A phenylalanine with arginines for neighbours marks the binding site on this target, an HTH hxlR-type domain-containing protein from Pseudomonadota. The binder is a helical miniprotein of 90 residues. Every structure and outcome here is a computer prediction, and none has been measured.

Target sequence: MDTIGVSGREPVCIPSVEEVAEFRRVVNTVIGKWKIDILFVLLAGPRRFGELRRLLPGITQTMLTSQLRALEADGLVGRTAFATIPPRVDYELTGAAYALKPIFADLVGWSRNRKGLAPSVQGVCATAEEGWGAQDA

Starting binder sequence: SGLTKRMIKELMKMIMAFMKAQGVSKSKRRAVMKAARRALERLAREGASINEIINALKKILKEILGGGQELHENIDDLLAYMLDYLEENQ

Predicted structure:
């Protein structure tokens, strides 16, 4: 535990320089409008590329490709190419990416509470067509 | 990038198989194949990037085949598959 305490007071636990650098790297892995949107759309299960285009209005082919490659390189998205007719490429979240789900839910909840908005509806799952948080944009 | 004659041949095979699976008429298939081969040969001479190649094929497929949302999603799937092929073979 890294602490920077003042003599005579309870120590305050703050992250080390290395822990802050790691946090910054983690945030940079997922930060970006399209990366977060892609992760949320994939929470509902695997999607083919054309579905992702439809579910992410305004994204270009080039941008979606670039973002998916970055997410794949960071181990958050798995890609499977099928040499079917027609051929297709499917994308899905890895286990590492699913572990981010409660973190993102807490972040959204924190943001909504800070703004005085109603809490997110509990016990209701996003449908395949809506994705997490789409109604709050 | 290095768009080779072998790669052009493989891309053309993928496009033809796709159009046959979609039930595209023989006349439209011939038009696409002619336009796609011409574009790929030009882009190979120009040393075009993978993204330039994919964008050119996207334009050809969507303009000649037309169609609605479902066909366009299927074209996007084909383009993503071809992009993967090009990256694996560059």
């Amino acid at each position: 535990m890294d602490t920077i305490g003042v003599s005579g007071r309870e120590p305050v636990c703050i992250p080390s320089v290395e822990e802050v650098a790691e946090f910054r790297r983690v945030v940079n892995t997922v930060i970006g409008k399209w990366k977060i949107d892609i992760l949320f759309v994939l929470l509902a299960g695997p999607r083919r590329f054309g579905e992702l285009r439809r579910l992410l209005p305004g994204i270009t082919q080039t941008m979606l490709t670039s973002q998916l490659r970055a997410l794949e390189a960071d181990g958050l998205v798995g890609r499977t190419a099928f040499a079917t007719i027609p051929p297709r490429v499917d994308y899905e979240l890895t286990g590492a990416a699913y572990a981010l789900k409660p973190i993102f839910a807490d972040l959204v909840g924190w943001s909504r509470n800070r703004k005085g908005l109603a809490p997110s509806v509990q016990g209701v799952c996003a449908t395949a067509e809506e994705g997490w948080g789409a109604q709050d944009a | 990038s290095g768009l080779t004659k072998r790669m052009i041949k493989e891309l053309m095979k993928m496009i033809m198989a796709f159009m046959k699976a979609q039930g595209v008429s023989k006349s439209k298939r011939r038009a696409v194949m002619k336009a796609a081969r011409r574009a790929l040969e030009r882009l190979a001479r120009e040393g075009a990037s993978i993204n330039e190649i994919i964008n050119a094929l996207k334009k050809i497929l969507k303009e000649i085949l037309g169609g609605g949302q479902e066909l366009h999603e299927n074209i996007d799937d084909l383009l993503a598959y071809m992009l993967d092929y090009l990256e694996e073979n560059q």

Each design makes one mutation in the parent sequence, meaning the best binder so far.

Problem: Binder A80, on helix 4, rests against the target's F49. What does the larger hydrophobic side chain of A80L do?

Solution: Predicted binding is about the same, and the parent sequence stands. Leucine reaches target V89 as well as F49, and some contacts form elsewhere, but binder D77 stops packing against target R48 and R88. The gains and losses may cancel.

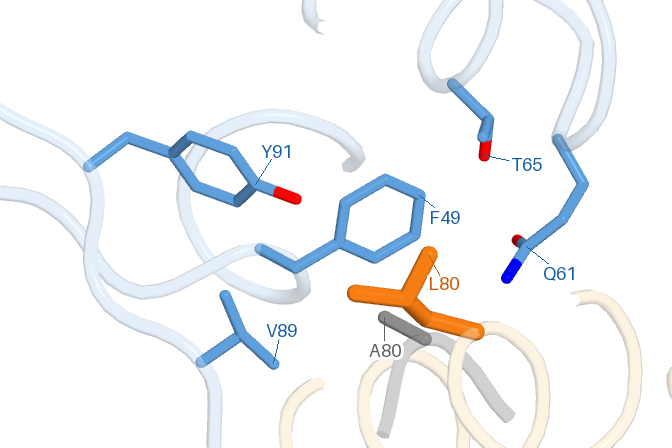
A80L near target F49, T65, V89 and Y91, with the old side chain in gray, the new one in orange and target residues in blue. Each close-up shows one of several predicted models, with close polar atoms joined by dashes; the discussion ignores those that don't recur across predictions.

Problem: What if the same alanine, touching only target F49, takes on a negative charge through A80E?

Solution: The mutation is predicted to improve binding and joins the parent sequence. Glutamate lies against target F49 and V89, hydrogen bonds to T65 and Y91, and takes over the salt bridge to R69 from binder D84. It probably suits a pocket of mixed character, with its methylene groups on the hydrophobic wall and its carboxylate among polar partners.

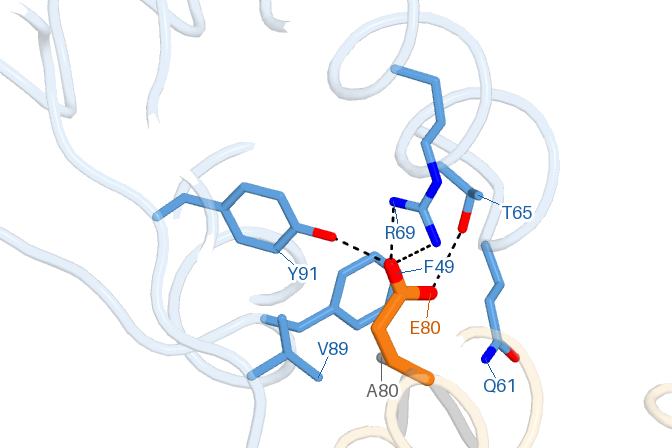
A80E among target F49, T65, R69, V89 and Y91.

Problem: Binder E80 now has polar links to target T65, Y91 and R69. How does E80M, flexible but uncharged, compare?

Solution: Predicted binding is weaker. Methionine still touches target F49 and V89 but makes none of the polar links. Binder D84 recovers its salt bridge to target R69, which apparently falls short of compensating.

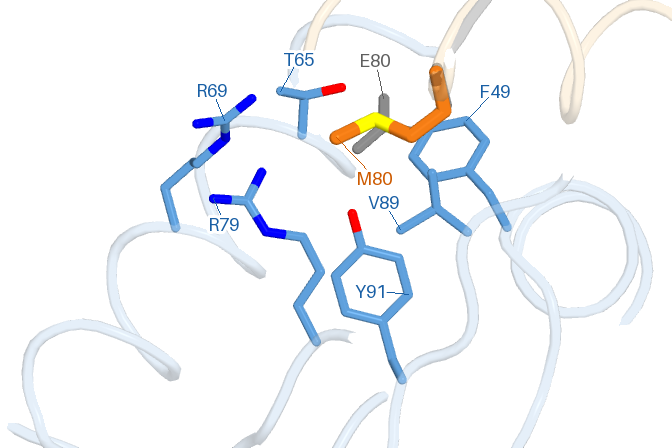
E80M with target F49, T65, R69, V89 and Y91.

Problem: Binder D77, on helix 4, lies against target R48 and R88, forms a salt bridge with R48 and hydrogen bonds to the backbone of G50. What follows from D77A?

Solution: The design is predicted to bind far more weakly, and no reliable bound structure emerges. Alanine can neither pair with arginine nor accept a hydrogen bond through its side chain, so a likely cause is the loss of an anchor for helix 4.

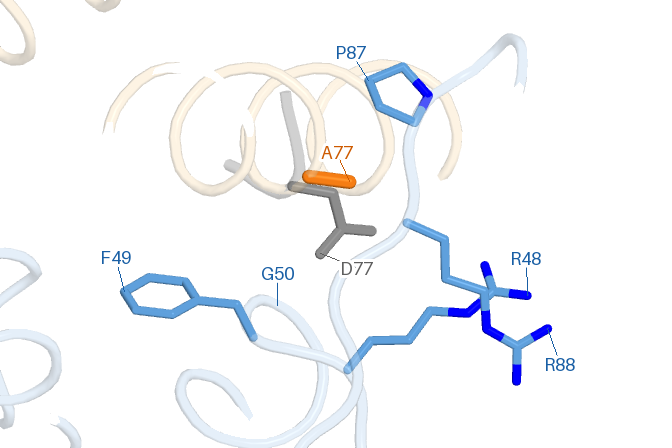
D77A beside target R48, F49, G50 and R88.

Problem: Binder E80 stretches past target F49 and V89 to reach T65, Y91 and R69. What happens with the short, polar side chain of E80S?

Solution: The mutation is expected to hurt. Serine retains only the contact with target F49, and binder Y81 next door loses touch with target A81 and V89. Polarity alone seems insufficient without glutamate's reach and charge.

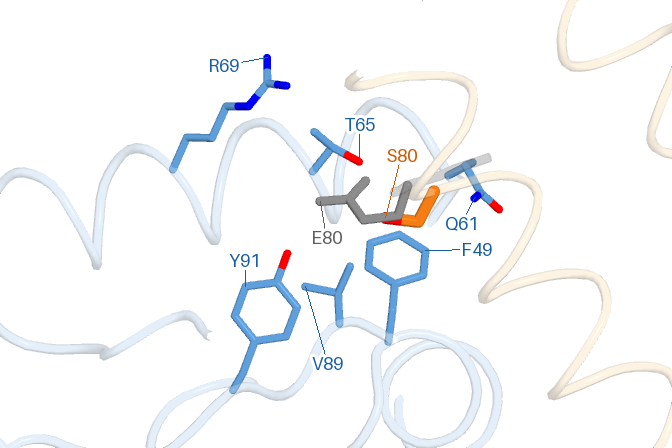
E80S near target F49, T65, R69, V89 and Y91.

Problem: Aromatic rings can stack on arginines, and binder D77 touches target R48 and R88 while bonding to the G50 backbone. How does D77F fare?

Solution: Predicted binding is much weaker, and the binder cannot be placed with confidence. Since a small and a large nonpolar residue both do badly here, the position probably depends on the carboxylate. D77 stays.

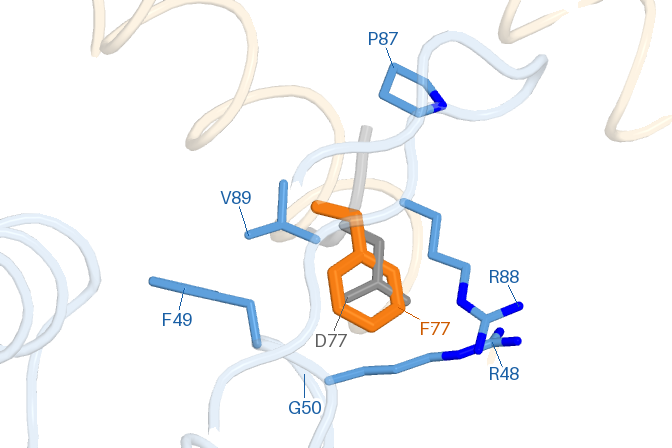
D77F beside target R48, G50, R88 and V89.

Problem: Binder M16, on helix 1, makes no lasting contact with the target. Does adding an acid through M16E matter against this arginine-rich site?

Solution: Predicted binding is essentially unchanged, so the mutation is left behind. Glutamate finds no steady partner either, suggesting that extra negative charge does little by itself.

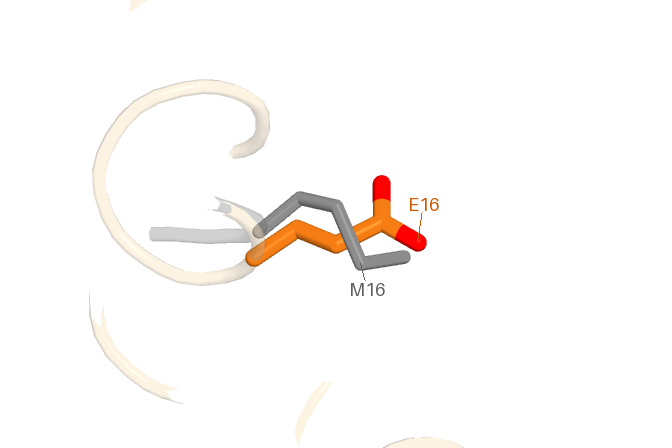
M16E, with no target residue close enough to be drawn.

Problem: Binder A17, also on helix 1, only grazes I85 in a target loop. What comes of a much larger side chain, A17Y?

Solution: It is predicted to impair binding, and alanine stays. Tyrosine makes no more than glancing contact with target I85, while binder D84 regains a salt bridge to target R69. These contacts do not explain the decline.

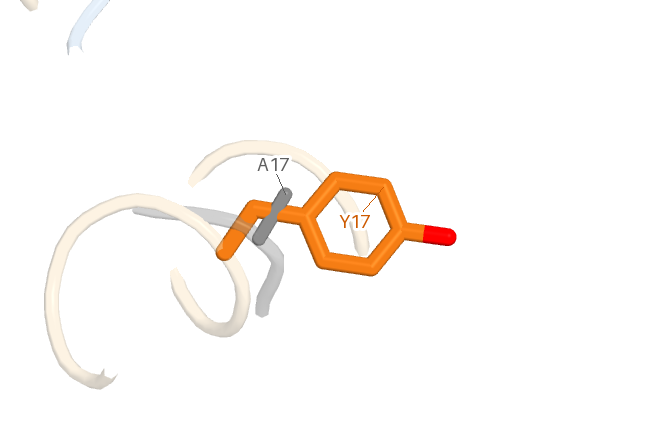
A17Y, with no target residue near enough to appear.

Problem: Binder E80 combines packing against target F49 and V89 with polar bonds to T65, Y91 and R69. What does the broad ring of E80W do there?

Solution: The design is predicted to bind more weakly. Its bound structure is too uncertain to read contacts from, but tryptophan lacks the charge to pair with target R69 and may also crowd the pocket.

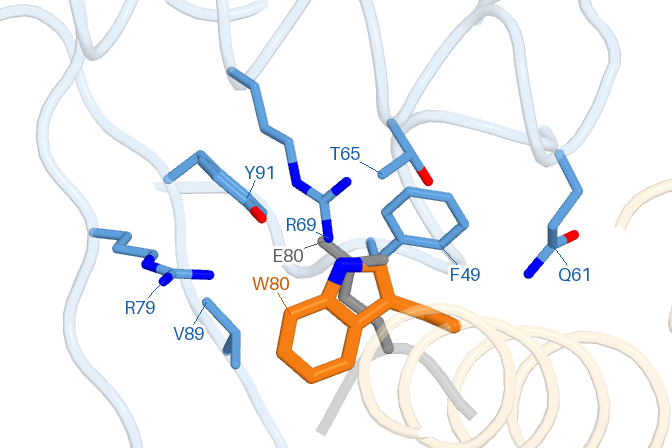
E80W among target F49, T65, R69, V89 and Y91.

Problem: Binder D84, a turn along helix 4 from E80, forms a salt bridge with target R79. What is the effect of making it hydrophobic with D84I?

Solution: Predicted binding is stronger, and the parent sequence now carries D84I along with A80E. Isoleucine gives up the salt bridge and settles against R79 and V89 on the target's strands. Arginine has a hydrocarbon stem as well as a charged tip, and covering nonpolar surface here is plausibly worth more than the ion pair.

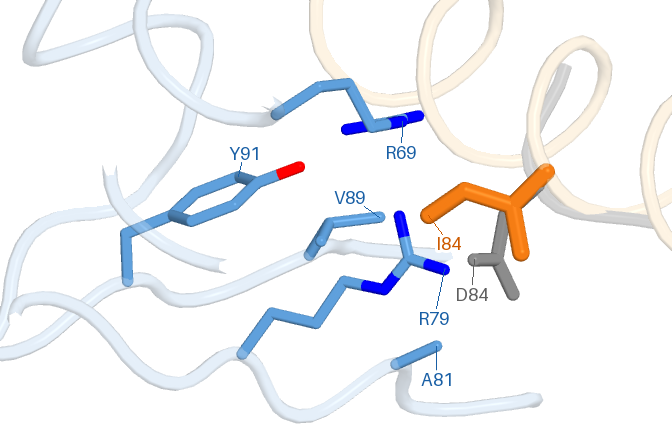
D84I with target R69, R79, A81 and V89.

Problem: Binder D76, on helix 4, touches target F49 and pairs with R53. What happens when D76N keeps the shape and removes the charge?

Solution: The mutation is expected to hurt and is not kept. Asparagine touches target F49 and Q61, and its backbone hydrogen bonds to Q61, but the salt bridge to R53 is gone. That loss may contribute, though the contacts alone do not settle the cause.

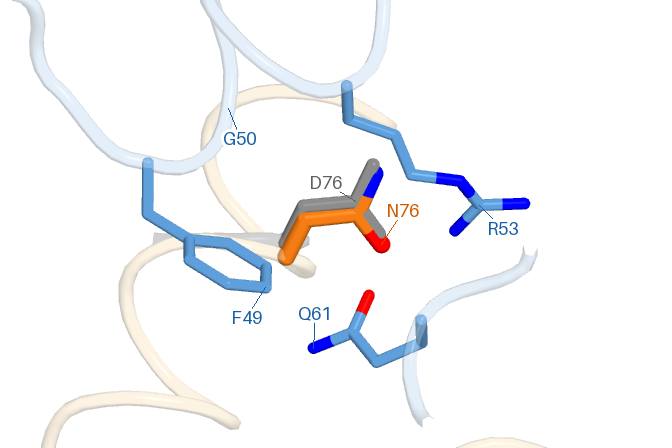
D76N near target F49, R53 and Q61.

Problem: D76P puts a rigid proline in place of the same aspartate, the partner of target F49 and R53. How does it compare with the parent sequence?

Solution: Predicted binding is about level, and D76 stays. Proline keeps the contact with target F49 and gains a backbone hydrogen bond to Q61. It too lacks the salt bridge, so that loss cannot by itself account for the asparagine result. Compensation may come from elsewhere: binder A17 now rests on target I85, and binder K62 no longer sits near the like charge of target R53, although binder Q69 loses contact with target R54.

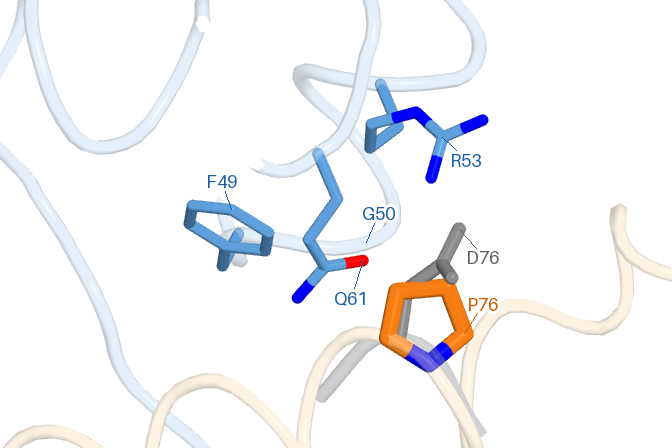
D76P near target F49, G50, R53 and Q61.

Problem: Binder A17 sits at the very edge of contact with target I85. What does A17E change?

Solution: Predicted binding hardly moves, and the parent sequence keeps alanine. Glutamate likewise only brushes target I85, a hydrophobic residue with little to offer a carboxylate.

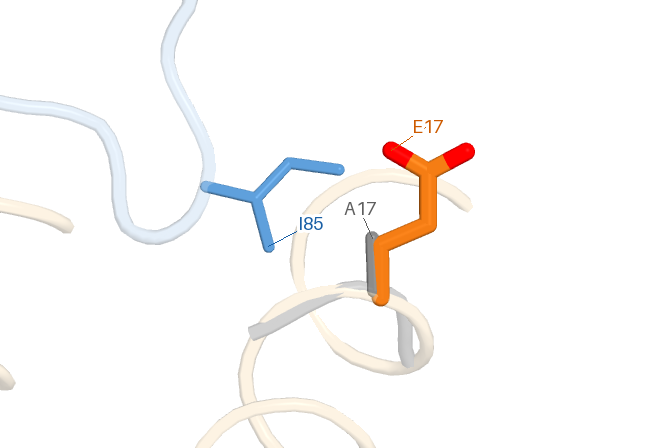
A17E next to target I85.

Problem: Binder Q69, early in helix 4, leans on target R54. Does trading its amide for a thioether, Q69M, make a difference?

Solution: The design is predicted to bind about as tightly as before and is not carried forward. Methionine leans on target R54 too, so this contact does not appear to need the amide.

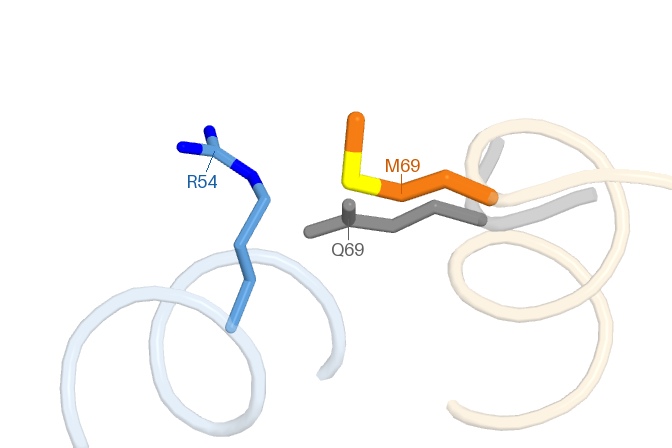
Q69M next to target R54.

Problem: Binder Y81, on helix 4, nestles among target A81, F82, A83, P87 and V89. What results from the slimmer, polar side chain of Y81Q?

Solution: The mutation is predicted to impair binding severely. Glutamine holds on to target P87 alone, and packing is also lost along the helix, between binder E73, D76 and D77 and target R54, F49 and R88 respectively. The tyrosine ring probably both fills a hydrophobic patch and helps seat helix 4.

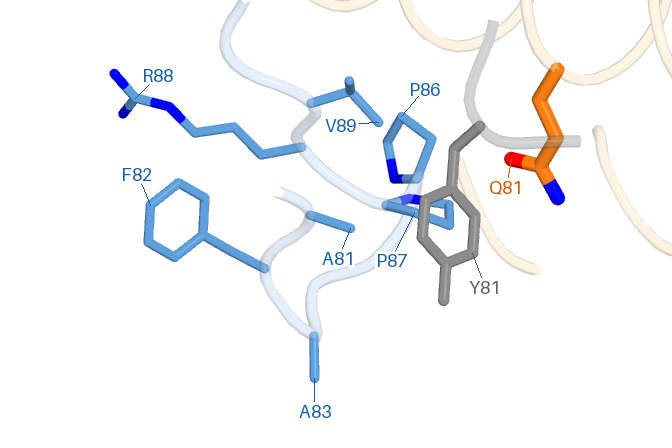
Y81Q among target A81, F82, A83, P87 and V89.

Problem: Binder K58, on helix 3, makes only marginal contact with target Q61. What does reversing its charge with K58E do?

Solution: The design is predicted to bind far more tightly, and K58E enters the parent sequence. Glutamate forms a salt bridge with target R53. Binder N51 also comes to touch target T62, the backbone of binder E73 hydrogen bonds to target R48, and binder D77 trades a hydrogen bond to the target backbone at F49 for one at V89. The likely reason for the gain is that an acid now complements an arginine that lysine would tend to repel.

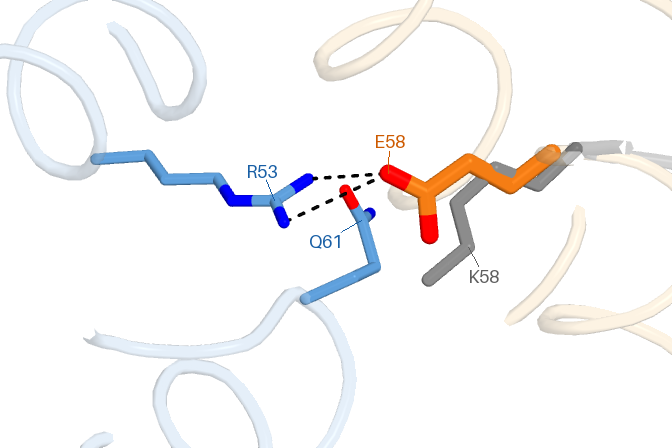
K58E with target R53 and Q61.

Problem: Binder I54, a turn earlier on helix 3, scarcely reaches target Q61. What happens when I54V trims it by one carbon?

Solution: The mutation is expected to be neutral and is not adopted. Valine skims target Q61 much as isoleucine does, so the missing carbon seems to do little at the interface.

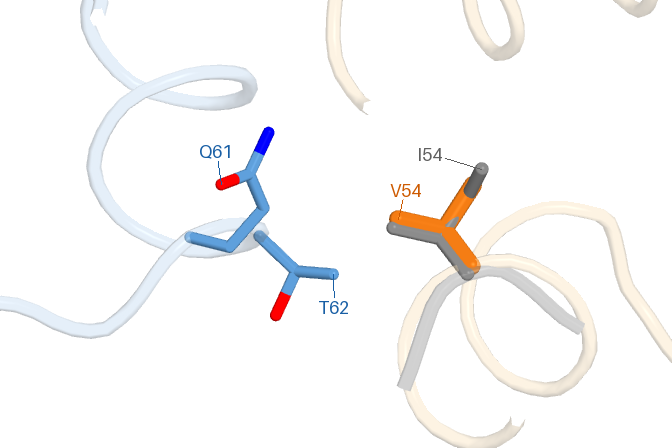
I54V near target Q61 and T62.

Problem: Binder E80 lies against target F49, T65 and V89, hydrogen bonds to T65 and Y91, and pairs with R69. How does a charge reversal here, E80K, turn out?

Solution: Predicted binding is weaker, so glutamate stays. Lysine still touches target F49 and V89 and hydrogen bonds to Y91, and its backbone bonds to Q61. However, the links to target T65 and R69 vanish, and binder D76 and D77 lose packing contacts. Together with the other variants at this position, this suggests that the pocket favors a negative charge within reach of target R69.

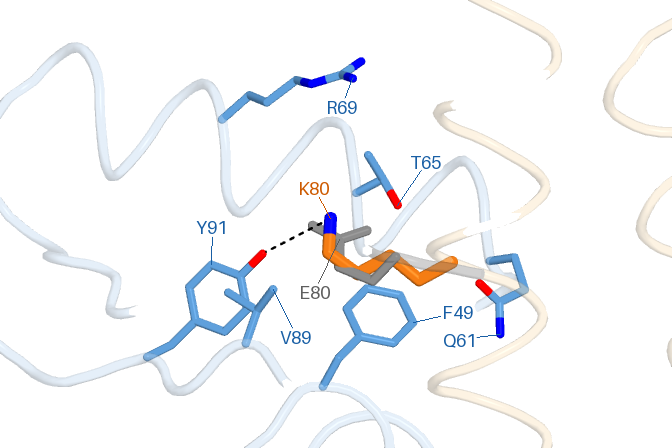
E80K among target F49, Q61, T65, R69, V89 and Y91.

Problem: Binder Q22, on helix 1, lightly brushes P86 in the target loop. What does the more hydrophobic Q22L do?

Solution: Predicted binding is much the same, and the parent sequence is unchanged. Leucine remains at the fringe of target P86, probably too far out to bury much surface. Binder D77 regains a hydrogen bond to the backbone of target F49, with no evident benefit.

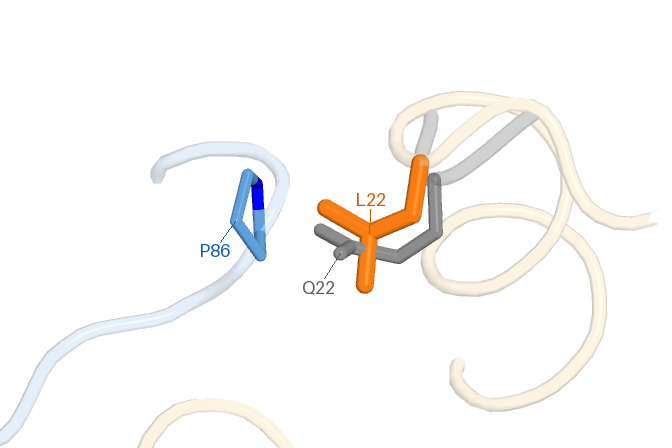
Q22L next to target P86.

The best design overall carries A80E, D84I and K58E. It is predicted to bind far more tightly than the starting binder, and its interface is modelled with confidence.

Final binder sequence: SGLTKRMIKELMKMIMAFMKAQGVSKSKRRAVMKAARRALERLAREGASINEIINALEKILKEILGGGQELHENIDDLLEYMLIYLEENQ

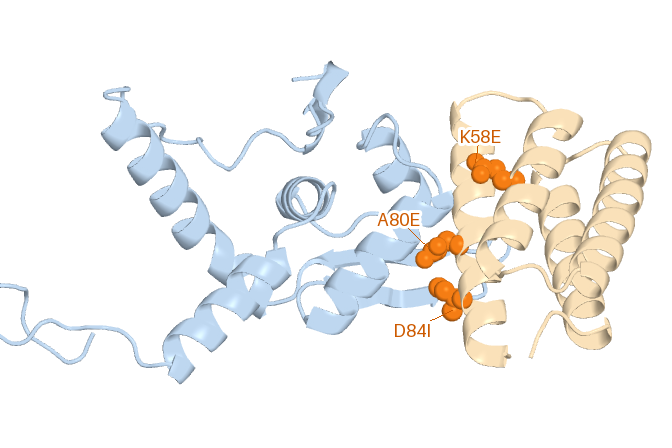
The whole final complex, with the target in pale blue, the binder in pale orange and the side chains changed by K58E, A80E and D84I as orange spheres.

For this target, the predictions favor a binder whose helix 4 carries most of the interface, offering acids to the target's arginines and hydrophobic side chains to its strands and adjoining loop. Binder positions 77 and 81 look the most sensitive. Position 77 wants aspartate, to engage target R48 and the nearby backbone, and position 81 wants a ring such as tyrosine against target A81, F82, A83, P87 and V89. Glutamate is preferred at binder position 80, where it spans target F49 and V89 to reach T65, Y91 and R69, and at position 58 on helix 3, where it pairs with target R53. At binder position 84, isoleucine against target R79 and V89 is favored over an aspartate salt bridge.

The predictions argue against nonpolar residues at binder position 77, losing the ring at 81, replacing the glutamate at 80 with a neutral or positive residue, and lysine at 58. They also disfavor asparagine at 76, though proline is tolerated there, and tyrosine at 17. The mutations tried at binder positions 16, 22, 54 and 69 make little predicted difference, and an added acid is expected to help only where it can reach a partner on the target.